Side-chain replacements in a minibinder against a DUF6930 domain-containing protein

The target was a DUF6930 domain-containing protein from the Parcubacteria group.

Target sequence: MTLLKQDNVCPLSVEVDIAPAFGFGLITDKKGQRPGVPYLLLAAENQTGFVVGQHLAYYEEMYHHLSDIMERILLESPMHLPHQFLIKQEITRRNLQPLARSLNIKIKKTSRLTAIAEARRALSRFTSRTVS

Starting binder sequence: SLKEDYEFFREVQGFSEEQALNATLWLLAYYKGLEKIYKTIGQILDKYFFEDEVISLEKLREEIKKKLPGKEKEIDELVERFKKIMS

Folding the sequences together gives this model.
Amino acid sequence: MTLLKQDNVCPLSVEVDIAPAFGFGLITDKKGQRPGVPYLLLAAENQTGFVVGQHLAYYEEMYHHLSDIMERILLESPMHLPHQFLIKQEITRRNLQPLARSLNIKIKKTSRLTAIAEARRALSRFTSRTVS
Amino acid sequence: SLKEDYEFFREVQGFSEEQALNATLWLLAYYKGLEKIYKTIGQILDKYFFEDEVISLEKLREEIKKKLPGKEKEIDELVERFKKIMS
Repeated sequence: MTLLKQDNVCPLSVEVDIAPAFGFGLITDKKGQRPGVPYLLLAAENQTGFVVGQHLAYYEEMYHHLSDIMERILLESPMHLPHQFLIKQEITRRNLQPLARSLNIKIKKTSRLTAIAEARRALSRFTSRTVS
Repeated sequence: SLKEDYEFFREVQGFSEEQALNATLWLLAYYKGLEKIYKTIGQILDKYFFEDEVISLEKLREEIKKKLPGKEKEIDELVERFKKIMS
């Protein structure tokens, strides 16, 4: 509700990427089904590198509910609505399209996601220290 | 099947051939219950994926061995079995 009433305050870009979370190991959450590869969604503000949110899920749950997951992340974030999402993969663009259209957020496809890369490096350094 | 897992990484996730092979090896280690090995593969792959870098299968094999001294034979058997499955 509140997100739908916000005017554009400043031009924010949020980078969104989904990739296998190899170091987290496999997550089994459904009885009687084959274990799936866990995927980590990261959303990060392009200029500052601030992590807006994250989500861990199996592939089908992640992509089938991507717009809902991303909406929750935006609602829980203190940031203003972004004017655009930056994404790398077509499947991400397709599954974000419903939310983007609903909120008048543009989607721009790019070959590199700088804030995501920084966030992943920080995560890797943290997990290395705690595992040792 | 592992070939279907490989094609998923290639076609849906857009991984390079080497990235998809390495991700599929990780799944094989999981499917075979090789707990220590699959966790180690995951840590190595996270490092390379987080840096937007690619590692070859053979270099990955060597990095796994460095992290798991004493498991070299088991690691070699896994990788050779993987190559056979994927050929």

All structures and changes in binding were predicted by computation, and none was checked by measurement.

The first design carried W26Y+D46E. In the starting binder, W26 in helix 2 lay against target F22, L26 and V37, while D46 in helix 3 touched target F22 and hydrogen-bonded to the backbone of F22 and G23. When both replacements were introduced, the predicted complex was tighter, and this design became the reference. Y26 kept target F22 and L26 but not V37, and E46 retained the hydrogen bonds and also reached target A21. The longer acid may have fitted this stretch better, although either replacement could have supplied the gain.

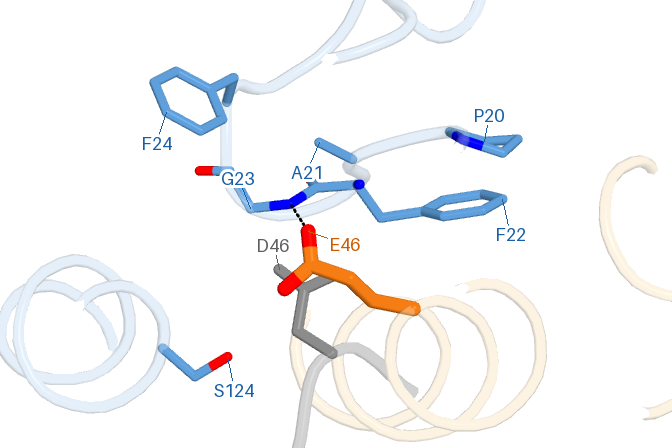
D46E near target A21, F22 and G23, with the old side chain in gray, the new one in orange and target residues in blue. The close-ups each come from a single predicted structure, whose polar contacts are dashed; a bond that most other predictions lack is treated as absent in the text.

The next design was Q13A+K39E. Binder Q13 in helix 1 touched target G36 and hydrogen-bonded to the V37 backbone and, through its own backbone, to Y39. Binder K39 in helix 3 rested on target V131. With this pair, the binder was predicted to hold the target less firmly. A13 only grazed target Y39 and Y59, and E39 hardly reached V131. The lost hydrogen bonds offered a plausible cause, but the charge reversal could also have contributed.

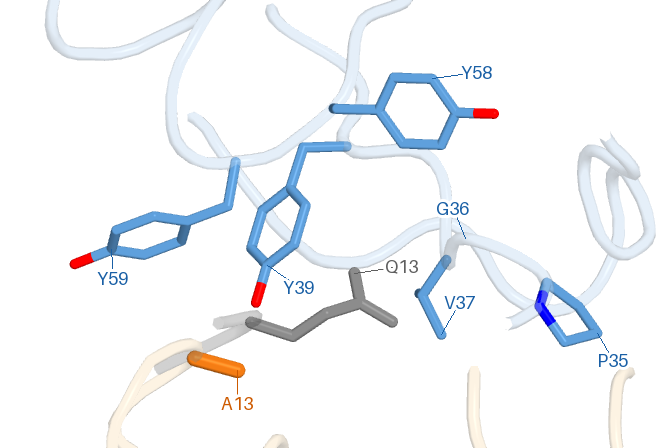
Q13A beside target G36, V37, Y39 and Y59.

K39V+G42L altered two residues of helix 3, the lysine on target V131 and a glycine in marginal contact with target F22. This mutant showed greatly diminished predicted binding. No reliable bound arrangement emerged, so new contacts could not be assigned. A leucine may have crowded the space that glycine left beside target F22, but it was not tested alone.

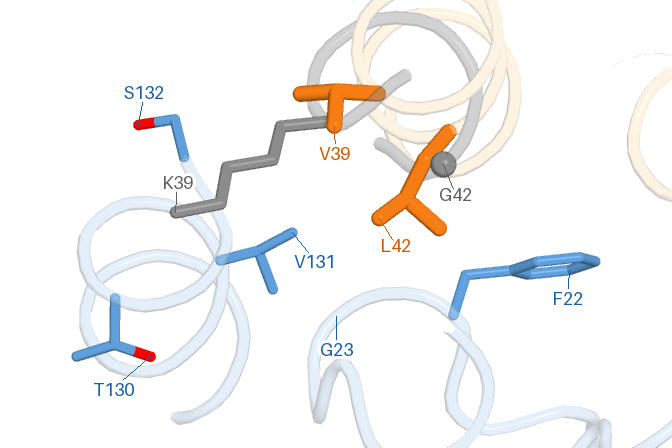
K39V+G42L with target F22, G23 and V131.

L2I changed a helix 1 residue that had no persistent contact with the target. The computed consequence for complex formation was a loss. I2 also stayed clear of the target, and binder F8 lost its contact with target Q33. The contacts did not readily explain the result.

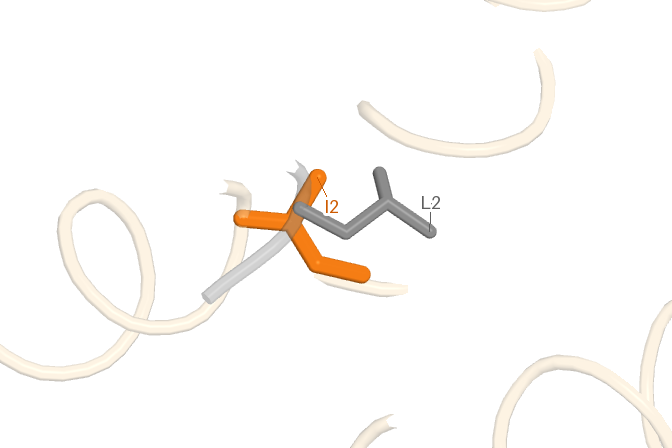
L2I, with no target residue near enough to be drawn.

Q13E placed an acid where the binder's glutamine had engaged target G36, V37 and Y39. Once it was introduced, the modelled complex was much tighter, and this design became the reference. E13 hydrogen-bonded to target Y39 and lay against Y39 and Y59. Nearby, binder F9 gained contact with target V37, V12 with Y59, and F15 with F22, while a few other contacts were lost. A carboxylate is a good acceptor for a tyrosine hydroxyl, and this pairing probably helped seat helix 1.

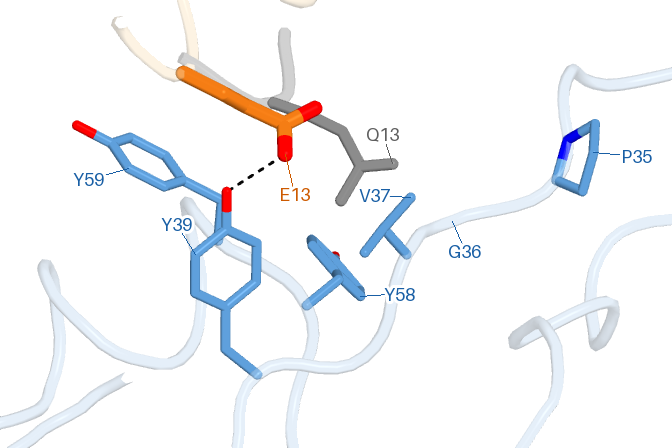
Q13E among target V37, Y39, Y58 and Y59.

Y30K+Y31F changed adjacent tyrosines in helix 2. Y30 covered target L26 and P35, and Y31 also touched P35. With these replacements, the binder was expected to hold the target far less firmly. K30 formed a salt bridge with target D29, F31 made no lasting contact, and binder Y26 and L27 both lost target L26. An exposed ion pair apparently could not make up for the lost packing on this nonpolar patch.

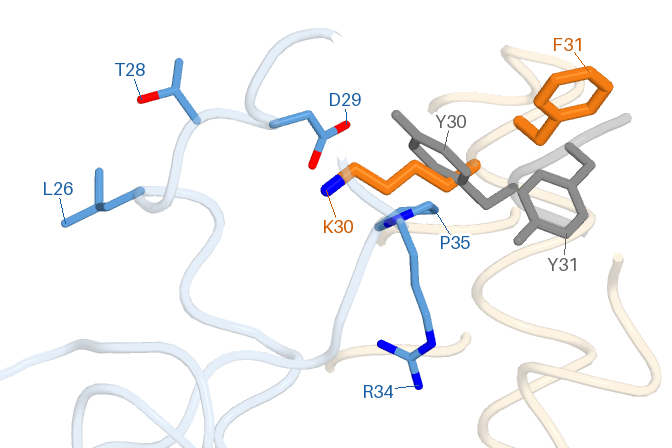
Y30K+Y31F near target L26, D29 and P35.

F9L+V12L put two leucines in helix 1, where F9 had rested on target V37 and V12 had touched target Y59 and hydrogen-bonded to it through its own backbone. Predicted binding of this mutant was sharply diminished. L9 scarcely reached target V37, while L12 contacted V37 and Y59 without the hydrogen bond. Binder E13 also lost its hydrogen bond and packing with target Y39, suggesting that the pair had disturbed this neighboring interaction.

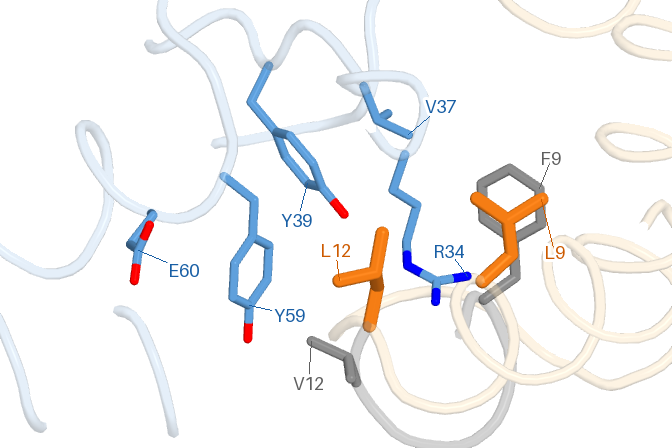
F9L+V12L with target V37, Y39 and Y59.

F9S+F49L removed two aromatic rings from the binder, that of F9 on target V37 and that of F49, in helix 3, on target P20 and F22. The predicted effect on complex formation was a loss. S9 made only glancing contact with target V37, L49 kept P20 but not F22, and binder F50 lost target A19 and A21. Both smaller side chains covered less nonpolar surface, and either could have been responsible.

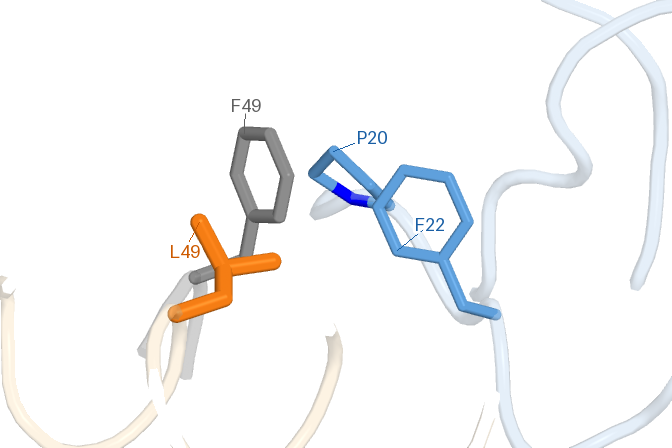
F49L beside target P20 and F22.

Q43K replaced a helix 3 glutamine that only brushed target G23, S128 and V131. When it was introduced, the predicted complex was about as tight as before, and the reference was retained. K43 settled against target V131, but this peripheral contact seemed to add little.

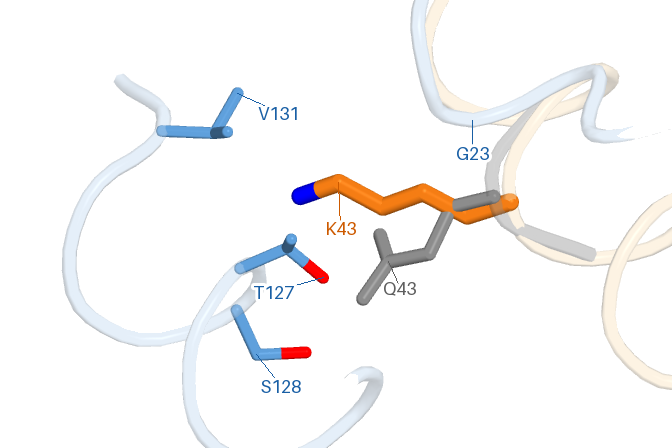
Q43K near target G23, S128 and V131.

Y26G removed the binder side chain that lay across target F22 and L26. With glycine there, the binder was predicted to hold the target much less firmly. No dependable model of the complex was obtained. The replacement probably left a gap in the hydrophobic contact, and the flexibility of glycine may also have destabilized helix 2.

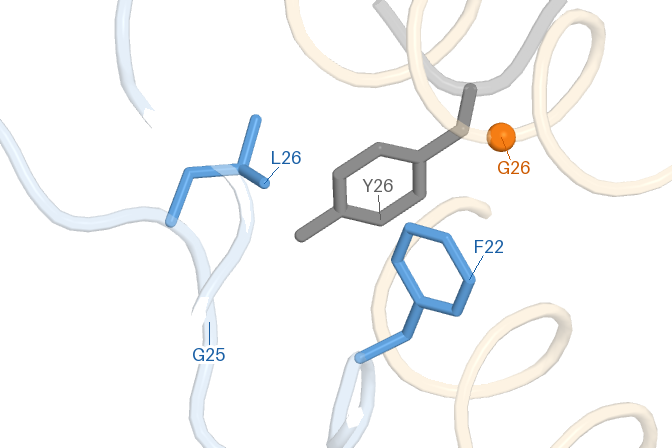
Y26G with target F22, G25 and L26.

D5N+F8Y changed two helix 1 residues facing target R34, with which D5 formed a salt bridge and against which F8 lay. In this mutant, predicted binding was essentially preserved, and the reference stayed the same. N5 hydrogen-bonded to target R34, Y8 kept the packing, and binder E13 gained a salt bridge to the same arginine. These substitute interactions may have offset the loss of the original ion pair.

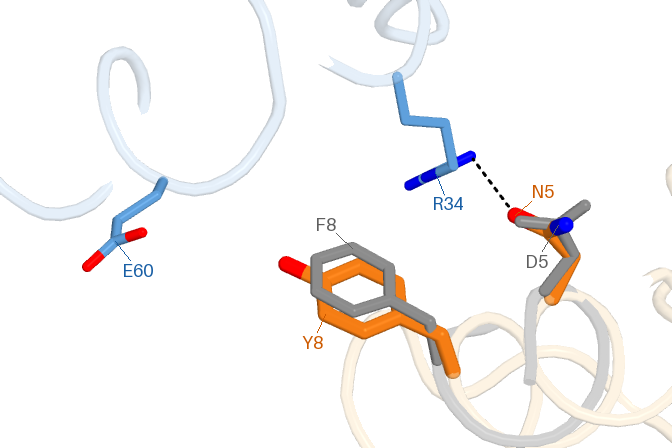
D5N+F8Y with target R34 and E60.

E13M exchanged the binder glutamate, which hydrogen-bonded to target Y39 and touched Y39 and Y59, for a nonpolar side chain of similar length. The computed consequence was a large loss in binding. M13 contacted target V37, Y39 and Y58, but hydrogen-bonded to Y39 only through its backbone. Since glutamine had also done much worse than glutamate, the site appeared to favor the carboxylate itself over length or polarity alone.

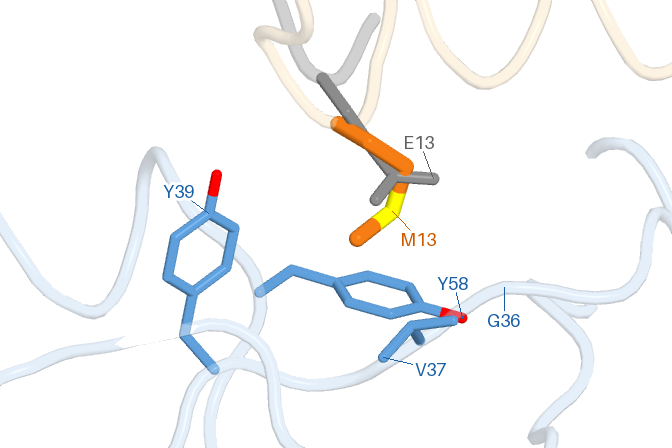
E13M near target V37, Y39 and Y58, with the old binder laid onto the new pose.

Y26F+F50D removed the hydroxyl from binder Y26, which touched target F22 and L26, and replaced the helix 3 ring that lay on target A19, A21 and R120. When the pair was introduced, the modelled complex was far weaker. F26 kept only target F22. D50 formed a salt bridge with target R120 but gave up A19 and A21. Lost nonpolar contact at either position may have outweighed the new ion pair.

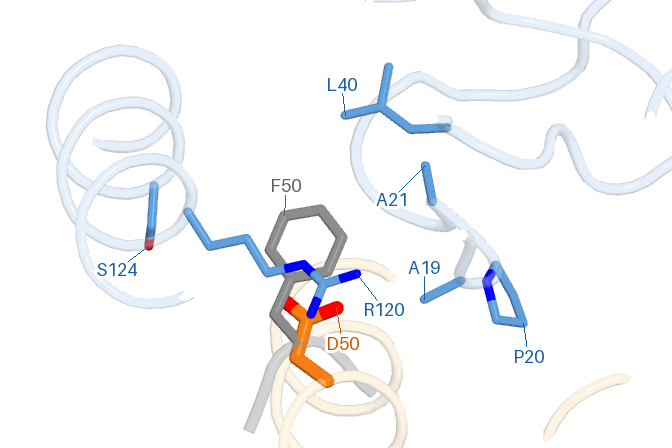
F50D among target A19, A21 and R120.

F9P+Y30A replaced the binder rings on target V37 and on target L26 and P35, respectively. With both changes, the binder's predicted hold on the target was much looser. P9 hardly touched target V37, A30 kept L26 but not P35, and binder Y26 and L27 lost target L26. Besides the reduced packing, proline may have distorted helix 1, as it cannot donate a backbone hydrogen bond.

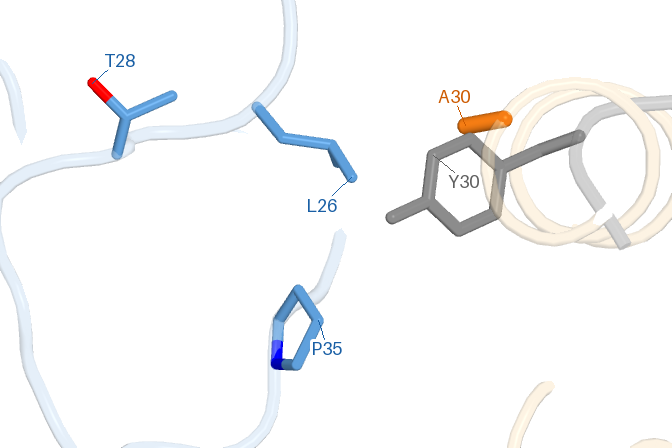
Y30A near target L26, T28 and P35.

L27Y+L45F enlarged two binder leucines, L27 in helix 2 against target L26 and L45 in helix 3 against target F22. This mutant had strongly diminished predicted binding. Y27 added contact with target V37 and hydrogen bonds to the backbone of P35 and V37, and F45 still touched F22. However, binder F15, A23 and F49 all lost target F22, suggesting that the extra bulk had disrupted the fit around that ring.

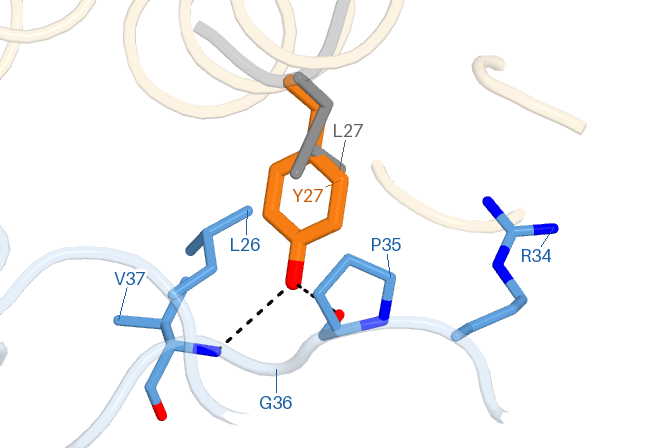
L27Y beside target L26, P35 and V37.

F15W+Y26F changed binder F15, a loop residue on target P20 and F22, together with Y26, which lay on target F22 and L26. The predicted result for complex formation was a large loss. W15 kept its contacts and added target Y39, whereas F26 again lacked target L26 and binder F50 lost target A21. Both designs containing Y26F fared poorly, which hinted at a role for the hydroxyl, but neither isolated it.

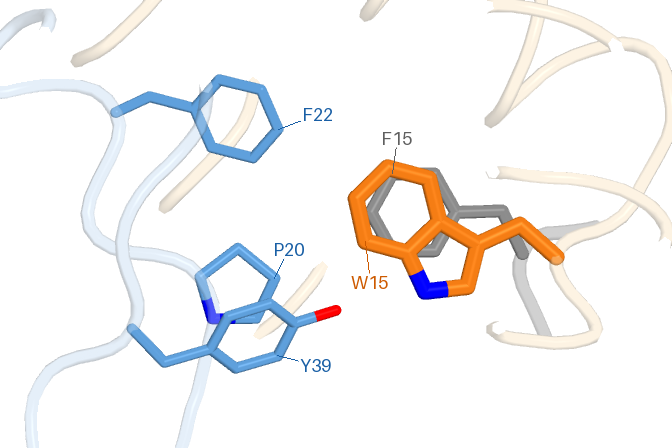
F15W with target P20, F22 and Y39.

Y31D+F49W replaced binder Y31, which touched target P35, and F49, which touched target P20 and F22. When these were introduced, the computed complex was much weaker. D31 had no stable target contact, W49 kept both of its partners, and binder F50 lost target A21. The loss could have reflected the missing ring on target P35, crowding by tryptophan, or both.

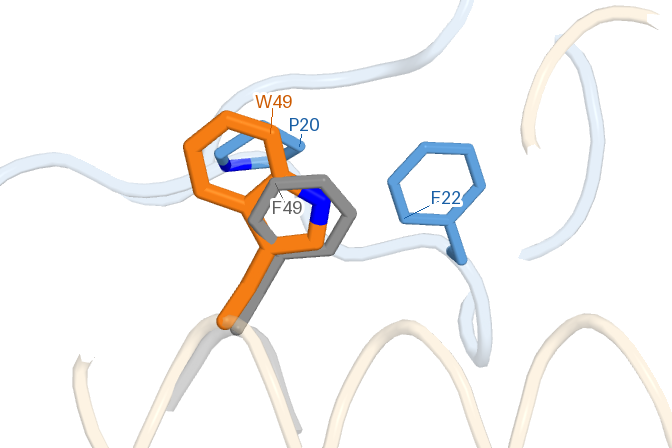
F49W beside target P20 and F22.

F8Q replaced the helix 1 ring that lay against target R34. With glutamine there, the binder was predicted to hold the target about as firmly, and the reference was kept. Q8 made no consistent target contact, so packing on this arginine appeared to be dispensable.

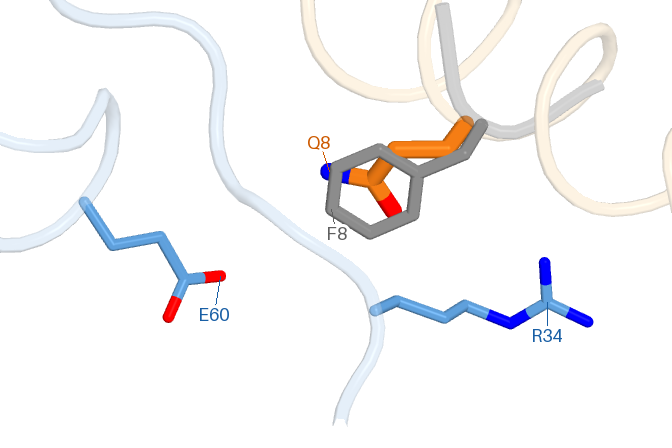
F8Q near target R34 and E60.

The best design overall carried W26Y+D46E+Q13E. It was predicted to bind much more strongly than the starting binder, and its interface was modelled with confidence.

Final binder sequence: SLKEDYEFFREVEGFSEEQALNATLYLLAYYKGLEKIYKTIGQILEKYFFEDEVISLEKLREEIKKKLPGKEKEIDELVERFKKIMS

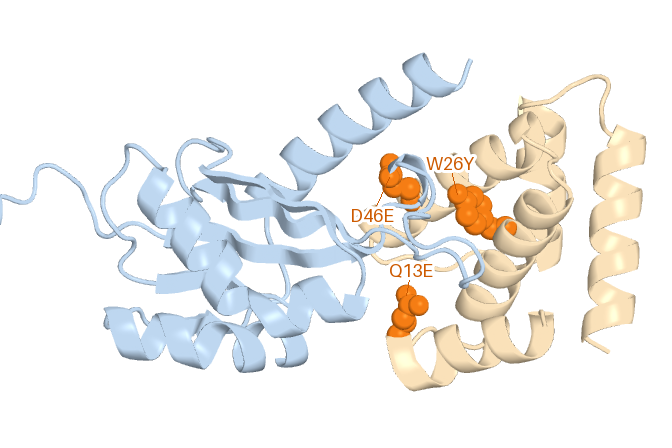
The whole final complex, with the target in pale blue, the binder in pale orange and side chains that differ from the start as orange spheres.

Taken together, the predictions favored a close hydrophobic fit around target F22, provided by binder F15, A23, Y26, L45 and F49, with E46 hydrogen-bonding to the adjacent target backbone. This surface extended to target L26 and P35 through binder Y26, L27, Y30 and Y31, to target V37 through F9, and to target A19, A21 and R120 through F50. The clearest single preference was for glutamate at binder position 13, facing target Y39 and Y59, with V12 alongside. Binder positions 8 and 43, and position 5 in the one pair tested, tolerated change with little predicted effect.

The predictions disfavored glycine at binder position 26, methionine at 13 and, for unclear reasons, isoleucine at 2. Designs that shrank the rings at 9, 30 or 49, placed charges at 30, 31 or 50, or added bulk at 12, 15, 27, 42, 45 or 49 also fared worse, although those replacements were tested only in pairs. In these models, new salt bridges or hydrogen bonds did not compensate when the existing nonpolar packing was lost.